Student: The target is a MoaD/ThiS family protein from Kineosporia: MDTTSIGHDVPVGLPLVMQPAAGGSSTVQVRARTVGEAVDALIAQYPGLGSLLLTPEHDVRRFVNIYVDAEDVRFLKGLDTIIAAGQRITLLSAVAGG

The starting minibinder is: SSADDAAARRRRYMRRFARNIMGDAEERLDYLENGDTDPELLAAAVFLLNHVEGLEEFLTPEDRRVLRRIRRRLRRLQ

Modelled complex:
Amino acid sequence: MDTTSIGHDVPVGLPLVMQPAAGGSSTVQVRARTVGEAVDALIAQYPGLGSLLLTPEHDVRRFVNIYVDAEDVRFLKGLDTIIAAGQRITLLSAVAGG
Amino acid sequence: SSADDAAARRRRYMRRFARNIMGDAEERLDYLENGDTDPELLAAAVFLLNHVEGLEEFLTPEDRRVLRRIRRRLRRLQ
């Protein structure tokens, strides 16, 4: 059995500005092994989040912060950051075009 | 006790999170103060500092002094 290829159930907390694009949900569950996989899974589930989270170059937007538990992924491995079982993601974002 | 230990761990976690958010806000202000004209940086800094307001109970007096300085920097840019 290869549980590492399946990933974990990861709760992703959404800021208010993103919730309308996620059907009003404040937390979305995704399955992922890395932050990048979690972001991709989130966008696959709610395509309207894509432009709120990522540039066309697939980089995280400058006004978006991604935390695994309390740690900003910029100081880890960015989108390659591995998510351990029991960890959660928090997204913080200003309203784009503010 | 185990409950007391858990509460202490949660408070340390929340303090670290609040400090990291403050640092992220400062990063945006640093860019703006060095001439970056992206209008979304100011909006990001405002948002991040508003989010910290919900976490102020976890900050030390020293952290709150730093937060007040960051808020003053933001006001000068608005």

All structures here are computed rather than measured, as is every judgment of whether a mutation strengthens, weakens or preserves binding.

The first mutation is D36Y. The binder's Asp36 lies in a loop and forms a salt bridge with the target's Arg62. Is the change predicted to hurt binding?

Tutor: Yes, badly. The mutant has no reliable modelled pose, so its contacts are unknown. Tyrosine is neutral and bulky, and the lost pairing with arginine is the likely cost. The starting design remains the template.

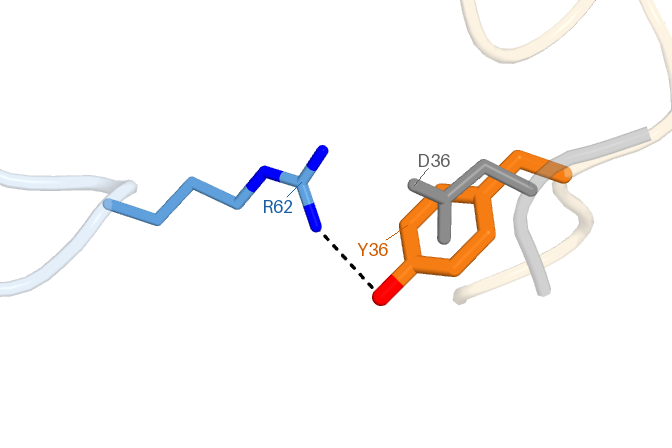
D36Y near the target's Arg62, with the old side chain gray, the new one orange and target residues blue. In every panel, a dashed line is a polar contact in that particular model; the discussion ignores those that don't recur across predictions.

Student: In the binder's first helix, Phe17 packs on the target's Tyr67 and Ala70; in its second, Glu40 lies against the target's Phe63. Which direction does predicted binding move with F17A/E40K?

Tutor: Sharply downward, and no dependable complex emerges. Alanine removes a large hydrophobic ring, while lysine reverses a charge. Either could be responsible.

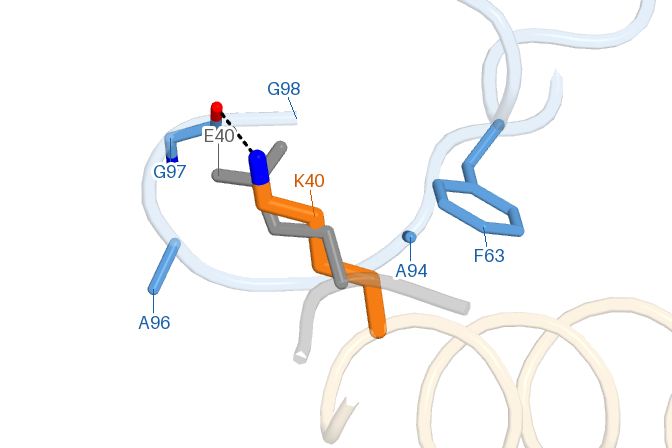
E40K with the target's Phe63, Ala94, Ala96, Gly97 and Gly98.

Student: The binder's loop residue Asp38 also pairs with the target's Arg62. Will the target be bound less tightly in the model after D38I?

Tutor: Yes, much less tightly, with the binder's placement uncertain. Isoleucine cannot form a salt bridge, which suggests that Arg62 favors both aspartates.

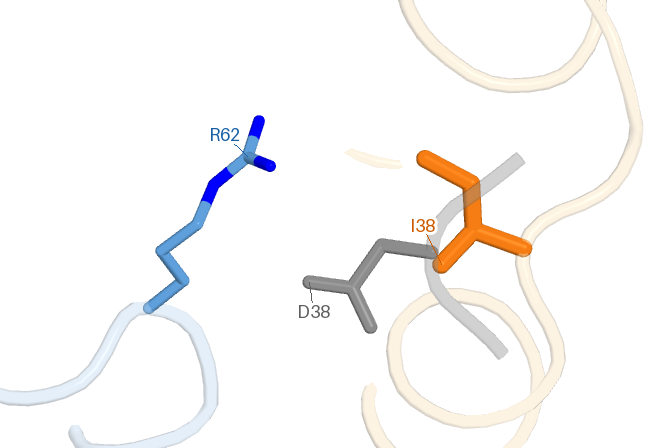
D38I laid onto the template's pose, beside the target's Arg62.

Student: Tyr13, in the binder's first helix, packs on the target's Asp69 and Ala70 and hydrogen-bonds to the backbone of Asp69. Might Y13N be expected to bind more poorly?

Tutor: Yes, poorer binding is expected. The pose is too uncertain to read, but asparagine is short and polar, and probably covers that target loop less well.

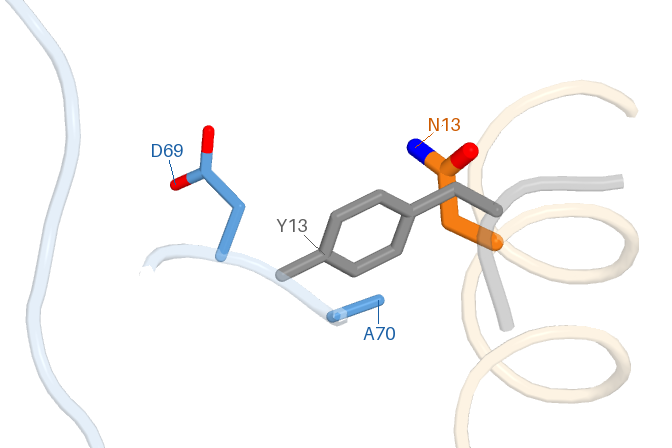
Y13N with the target's Asp69 and Ala70.

Student: Tyr31, in the same helix, only grazes the target's Arg62. Explain whether Y31R gains or loses predicted affinity compared with the template.

Tutor: It loses a great deal, and has no trustworthy pose. So faint a contact hardly explains that. Perhaps the new arginine repels Arg62 or competes for the binder's aspartates.

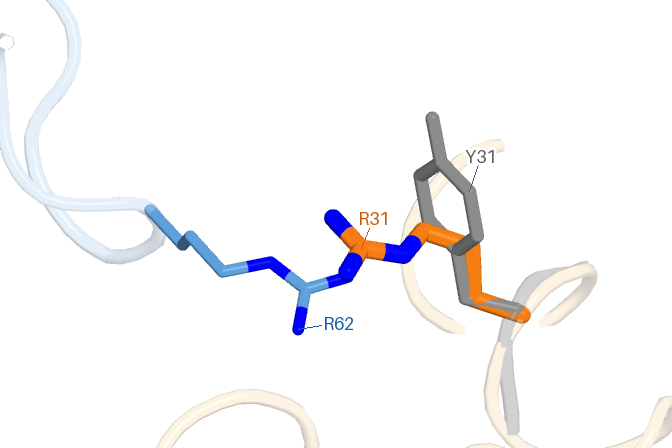
Y31R laid onto the template's pose, near the target's Arg62.

Student: Ala44, in the binder's second helix, packs on the target's Phe63. Is modelled binding enhanced by A44S?

Tutor: Yes, greatly. Ser44 still meets Phe63, and the binder's Asp38 and Leu41 now pack on that ring too. Leu41 leaves the target's Arg62, and the binder's Tyr13 and Arg28 lose their hydrogen bonds to the target backbone. Serine forms no new hydrogen bond to the target, so I infer that the benefit is a closer fit around Phe63. This mutant becomes the template.

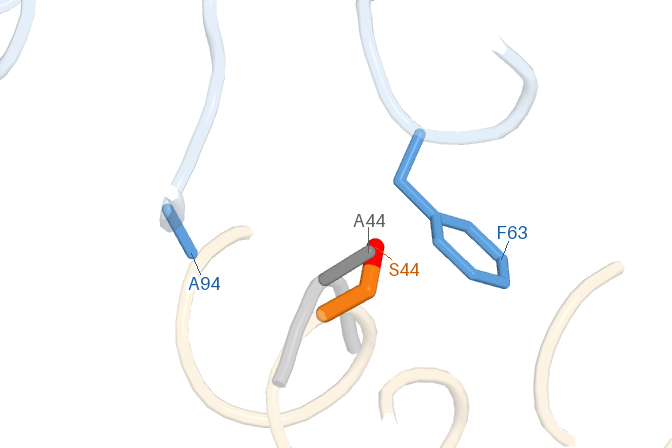
A44S with the target's Phe63 and Ala94.

Student: With the binder's Ser44 now resting on that ring, does S44V hurt predicted binding?

Tutor: Yes, severely. Valine still touches the target's Phe63, but the binder's Asp38 and Leu41 come off it. Leu41 returns to the target's Arg62, and Tyr13 regains its hydrogen bond, much as with alanine. Both nonpolar residues thus miss the arrangement that serine seems to allow, and serine stays.

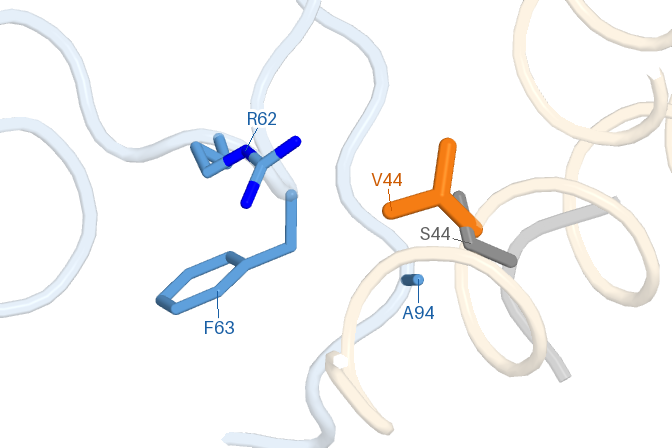
S44V with the target's Arg62, Phe63 and Ala94.

Student: In this template, the binder's Tyr13 packs on the target's Asp69 and Ala70 without a hydrogen bond. Which way does computed binding move with Y13L?

Tutor: Upward. Leucine keeps both contacts. Elsewhere, the binder's Glu40 reaches the target's Val95 and its Leu48 reaches the target's Leu92, while its Asp24 stops packing on the target's Asp72. A compact hydrophobic side chain apparently covers the loop well enough and may let the second helix settle closer. Y13L joins the template.

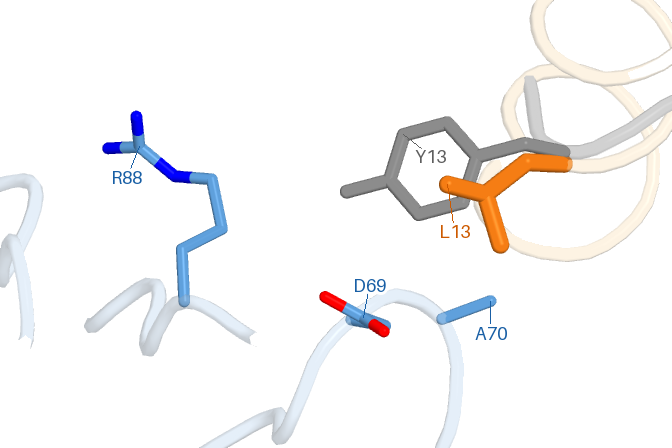
Y13L with the target's Asp69, Ala70 and Arg88.

Student: L13I/L48K changes that leucine and the binder's Leu48, which lies in the second helix against the target's Leu92. Will the predicted grip on the target be looser?

Tutor: Yes, far looser, with no clear pose. Lysine brings a charge to a hydrophobic contact, and isoleucine branches closer to the backbone than leucine does. Their effects cannot be separated here.

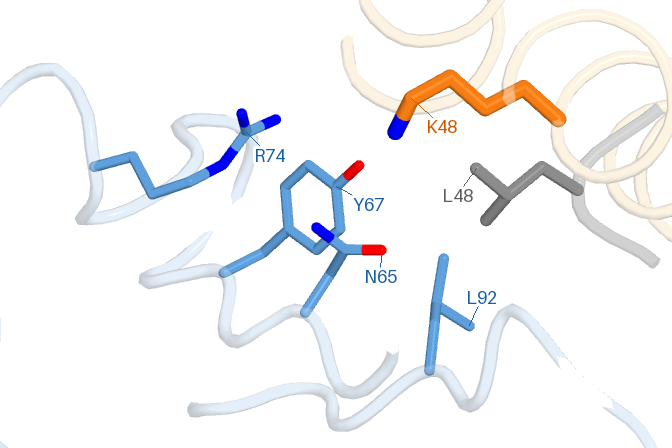
L48K with the target's Asn65, Tyr67, Arg74 and Leu92.

Student: Ile21, in the binder's first helix, packs on the target's strand residues Tyr67 and Leu92. Might I21F be expected to bind more poorly?

Tutor: Yes, much poorer binding is expected, and the model cannot place it reliably. Phenylalanine is also hydrophobic, so size or shape is the likely problem: its ring may not fit between helix and sheet.

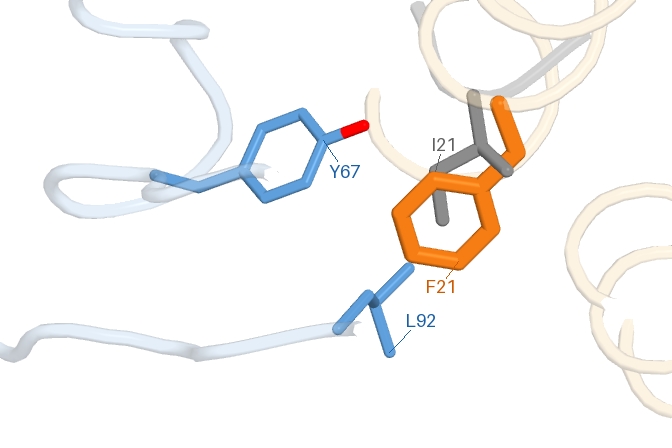
I21F with the target's Tyr67 and Leu92.

Student: D36I replaces the binder's Asp36, still paired with the target's Arg62. Does it gain or lose predicted affinity relative to the template?

Tutor: It loses heavily, leaving no dependable pose. Aromatic and aliphatic replacements have both fared badly here, which points to the missing carboxylate, though aspartate may also help shape the loop.

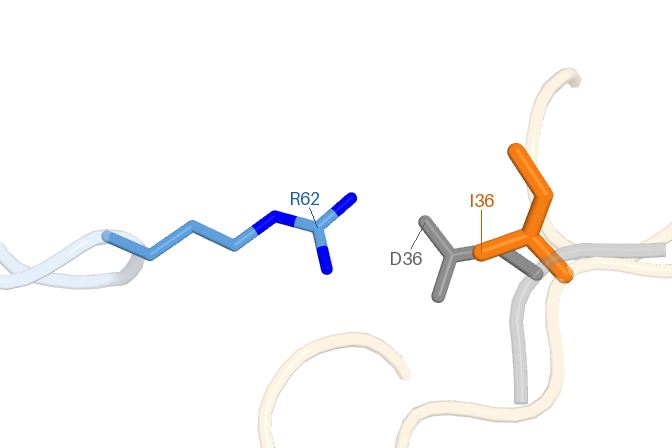
D36I laid onto the template's pose, beside the target's Arg62.

Student: The binder's Leu13 covers the target's Asp69 and Ala70, and its Glu40 lies against the target's Phe63 and Val95. Is computed binding enhanced by L13R/E40V?

Tutor: No, greatly diminished, and the complex is uncertain. Arginine may suit the packing at position 13 poorly, despite the acidic neighbor, or valine may lack glutamate's reach. Neither can be singled out.

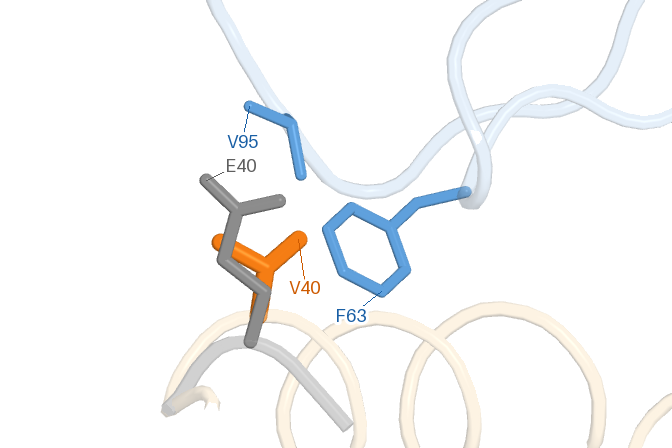
E40V with the target's Phe63 and Val95.

Student: What about changing only Leu13, on that same target loop? Is L13Q predicted to hurt binding?

Tutor: Yes, it hurts. Glutamine keeps the contact with the target's Asp69 but loses Ala70. Together with the asparagine result, this suggests that the spot prefers a hydrophobic surface to a polar amide. Leucine stays.

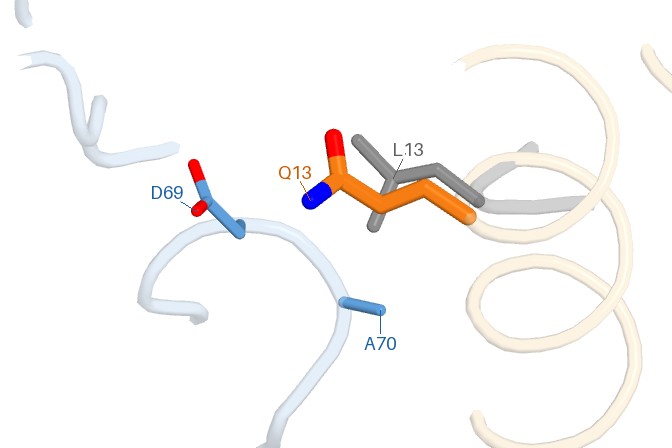
L13Q with the target's Asp69 and Ala70.

Student: Glu27, in the binder's first helix, forms a salt bridge with the target's Arg74. Where does predicted binding go with E27F?

Tutor: Steeply downward. The new ring packs on the target's Phe75, but the salt bridge is gone, and the binder's Asp24 loses its own bridge to Arg74. The aromatic contact seemingly cannot make up for that charge pairing.

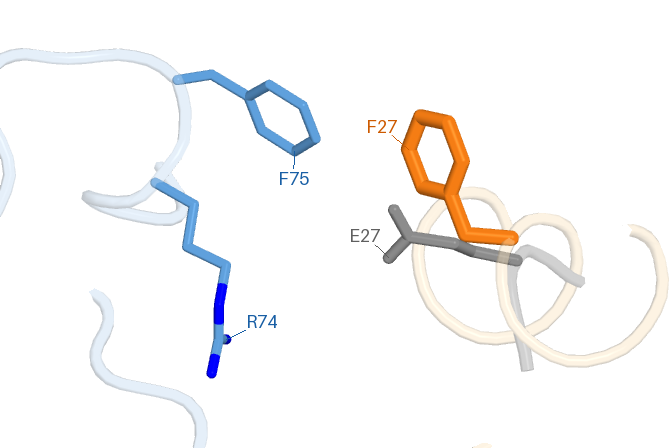
E27F with the target's Arg74 and Phe75.

Student: Arg10, earlier in that helix, has no lasting contact with the target. Will the target be bound less tightly in the model after R10E?

Tutor: No, more tightly. Glu10 forms a salt bridge with the target's Arg88. Reversing the charge probably turns an idle position into a complementary one, extending the interface. R10E is carried into the template.

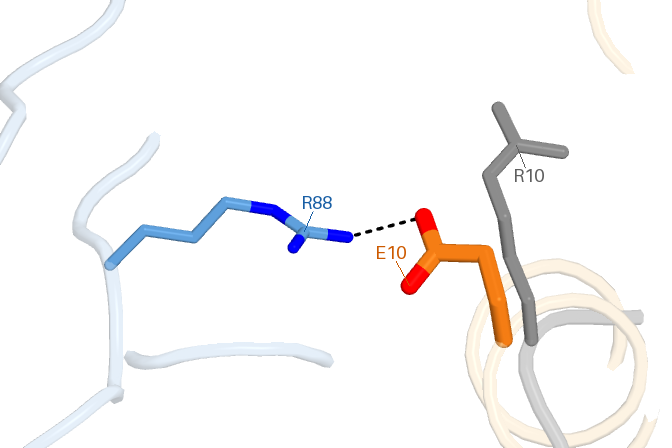
R10E with the target's Arg88.

Student: Leu41, in the binder's second helix, packs on the target's Phe63. Would you expect L41V to bind more poorly?

Tutor: Yes, far poorer binding is expected. Valine still touches Phe63, but the binder's Asp38 no longer does. The shorter side chain probably loosens the packing around the ring, echoing S44V.

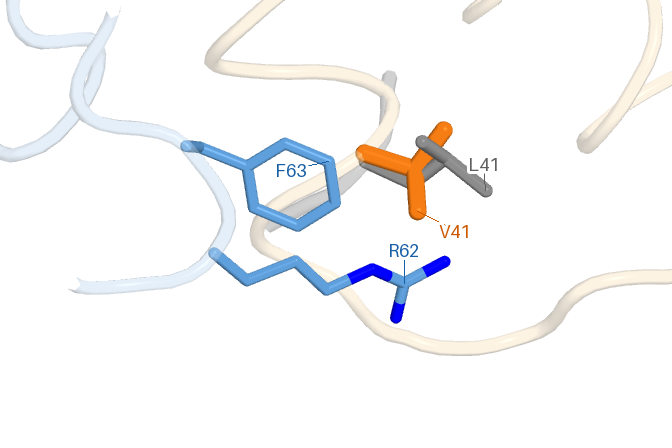
L41V with the target's Arg62 and Phe63.

Student: Nearby, the binder's Ala43 just brushes the target's Ala94. Explain whether A43K gains or loses computed affinity against the template.

Tutor: It loses affinity. Lysine also makes only glancing contact with Ala94, so the contacts offer no explanation. The template keeps its alanine.

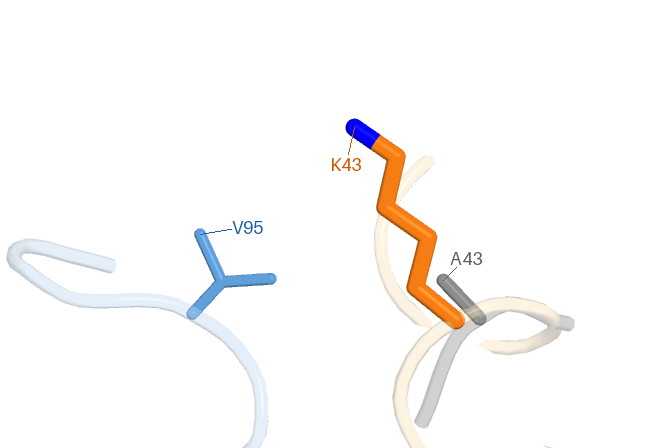
A43K with the target's Val95.

Student: The binder's Ile21 sits on the target's Tyr67 and Leu92, and Phe47, in its second helix, lies across the target's Leu92, Ser93 and Ala94. Is predicted binding enhanced by I21V/F47Y?

Tutor: Yes, enhanced. Val21 and Tyr47 keep the same partners, and the binder's Arg28 is no longer close to the like charge of the target's Arg74. Relieving that repulsion may help, but neither mutation can take the credit alone. Both are kept.

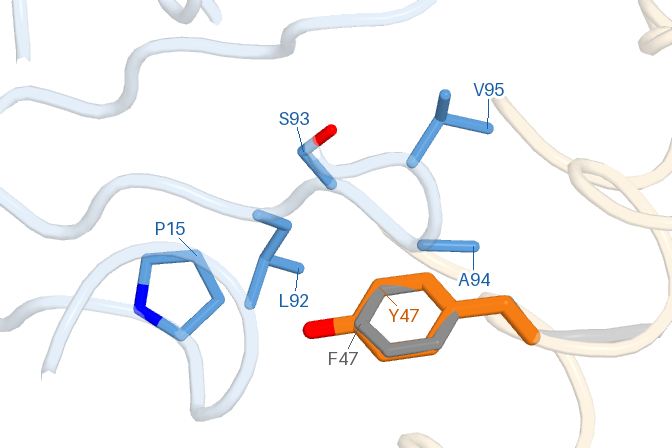
F47Y with the target's Pro15, Leu92, Ser93, Ala94 and Val95.

Student: Which design comes out best overall?

Tutor: That one, carrying R10E/Y13L/I21V/A44S/F47Y. It is predicted to bind far better than the starting design, with a confidently modelled interface. Its sequence is: SSADDAAARERRLMRRFARNVMGDAEERLDYLENGDTDPELLASAVYLLNHVEGLEEFLTPEDRRVLRRIRRRLRRLQ

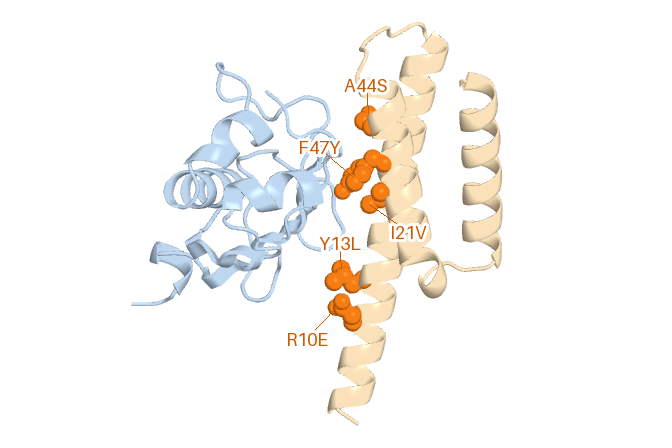
The final complex, with the target pale blue, the binder pale orange and side chains that differ from the start as orange spheres.

Student: So what does this target want from a binder?

Tutor: The predictions favor acidic side chains facing the target's arginines: the binder's Asp36 and Asp38 at Arg62, Asp24 and Glu27 at Arg74, and Glu10 at Arg88.

They also favor well-fitted hydrophobic packing. The binder's Leu13 covers the target's Asp69 and Ala70, while Phe17 and Val21 meet the target's Tyr67. Val21 also joins Tyr47, Leu48 and His51 on the target's Leu92. Around the target's Phe63, the preferred arrangement has a small serine at binder position 44 and a leucine at 41, with Asp38 and Glu40 alongside.

The model also shows the binder's Arg16 pairing with the target's Glu71, and hydrogen bonds from its Asn20 to the target's Ala70 backbone, Asp24 to Asn65 and Tyr67, and Arg28 to Asn65. Those binder positions were never mutated, so their importance is untested.

The predictions argue against hydrophobic replacements for the binder's acids at 27, 36 and 38, polar amides at 13, a bulky ring at 21, valine at 41 or 44, and positive charges at 31 or 43.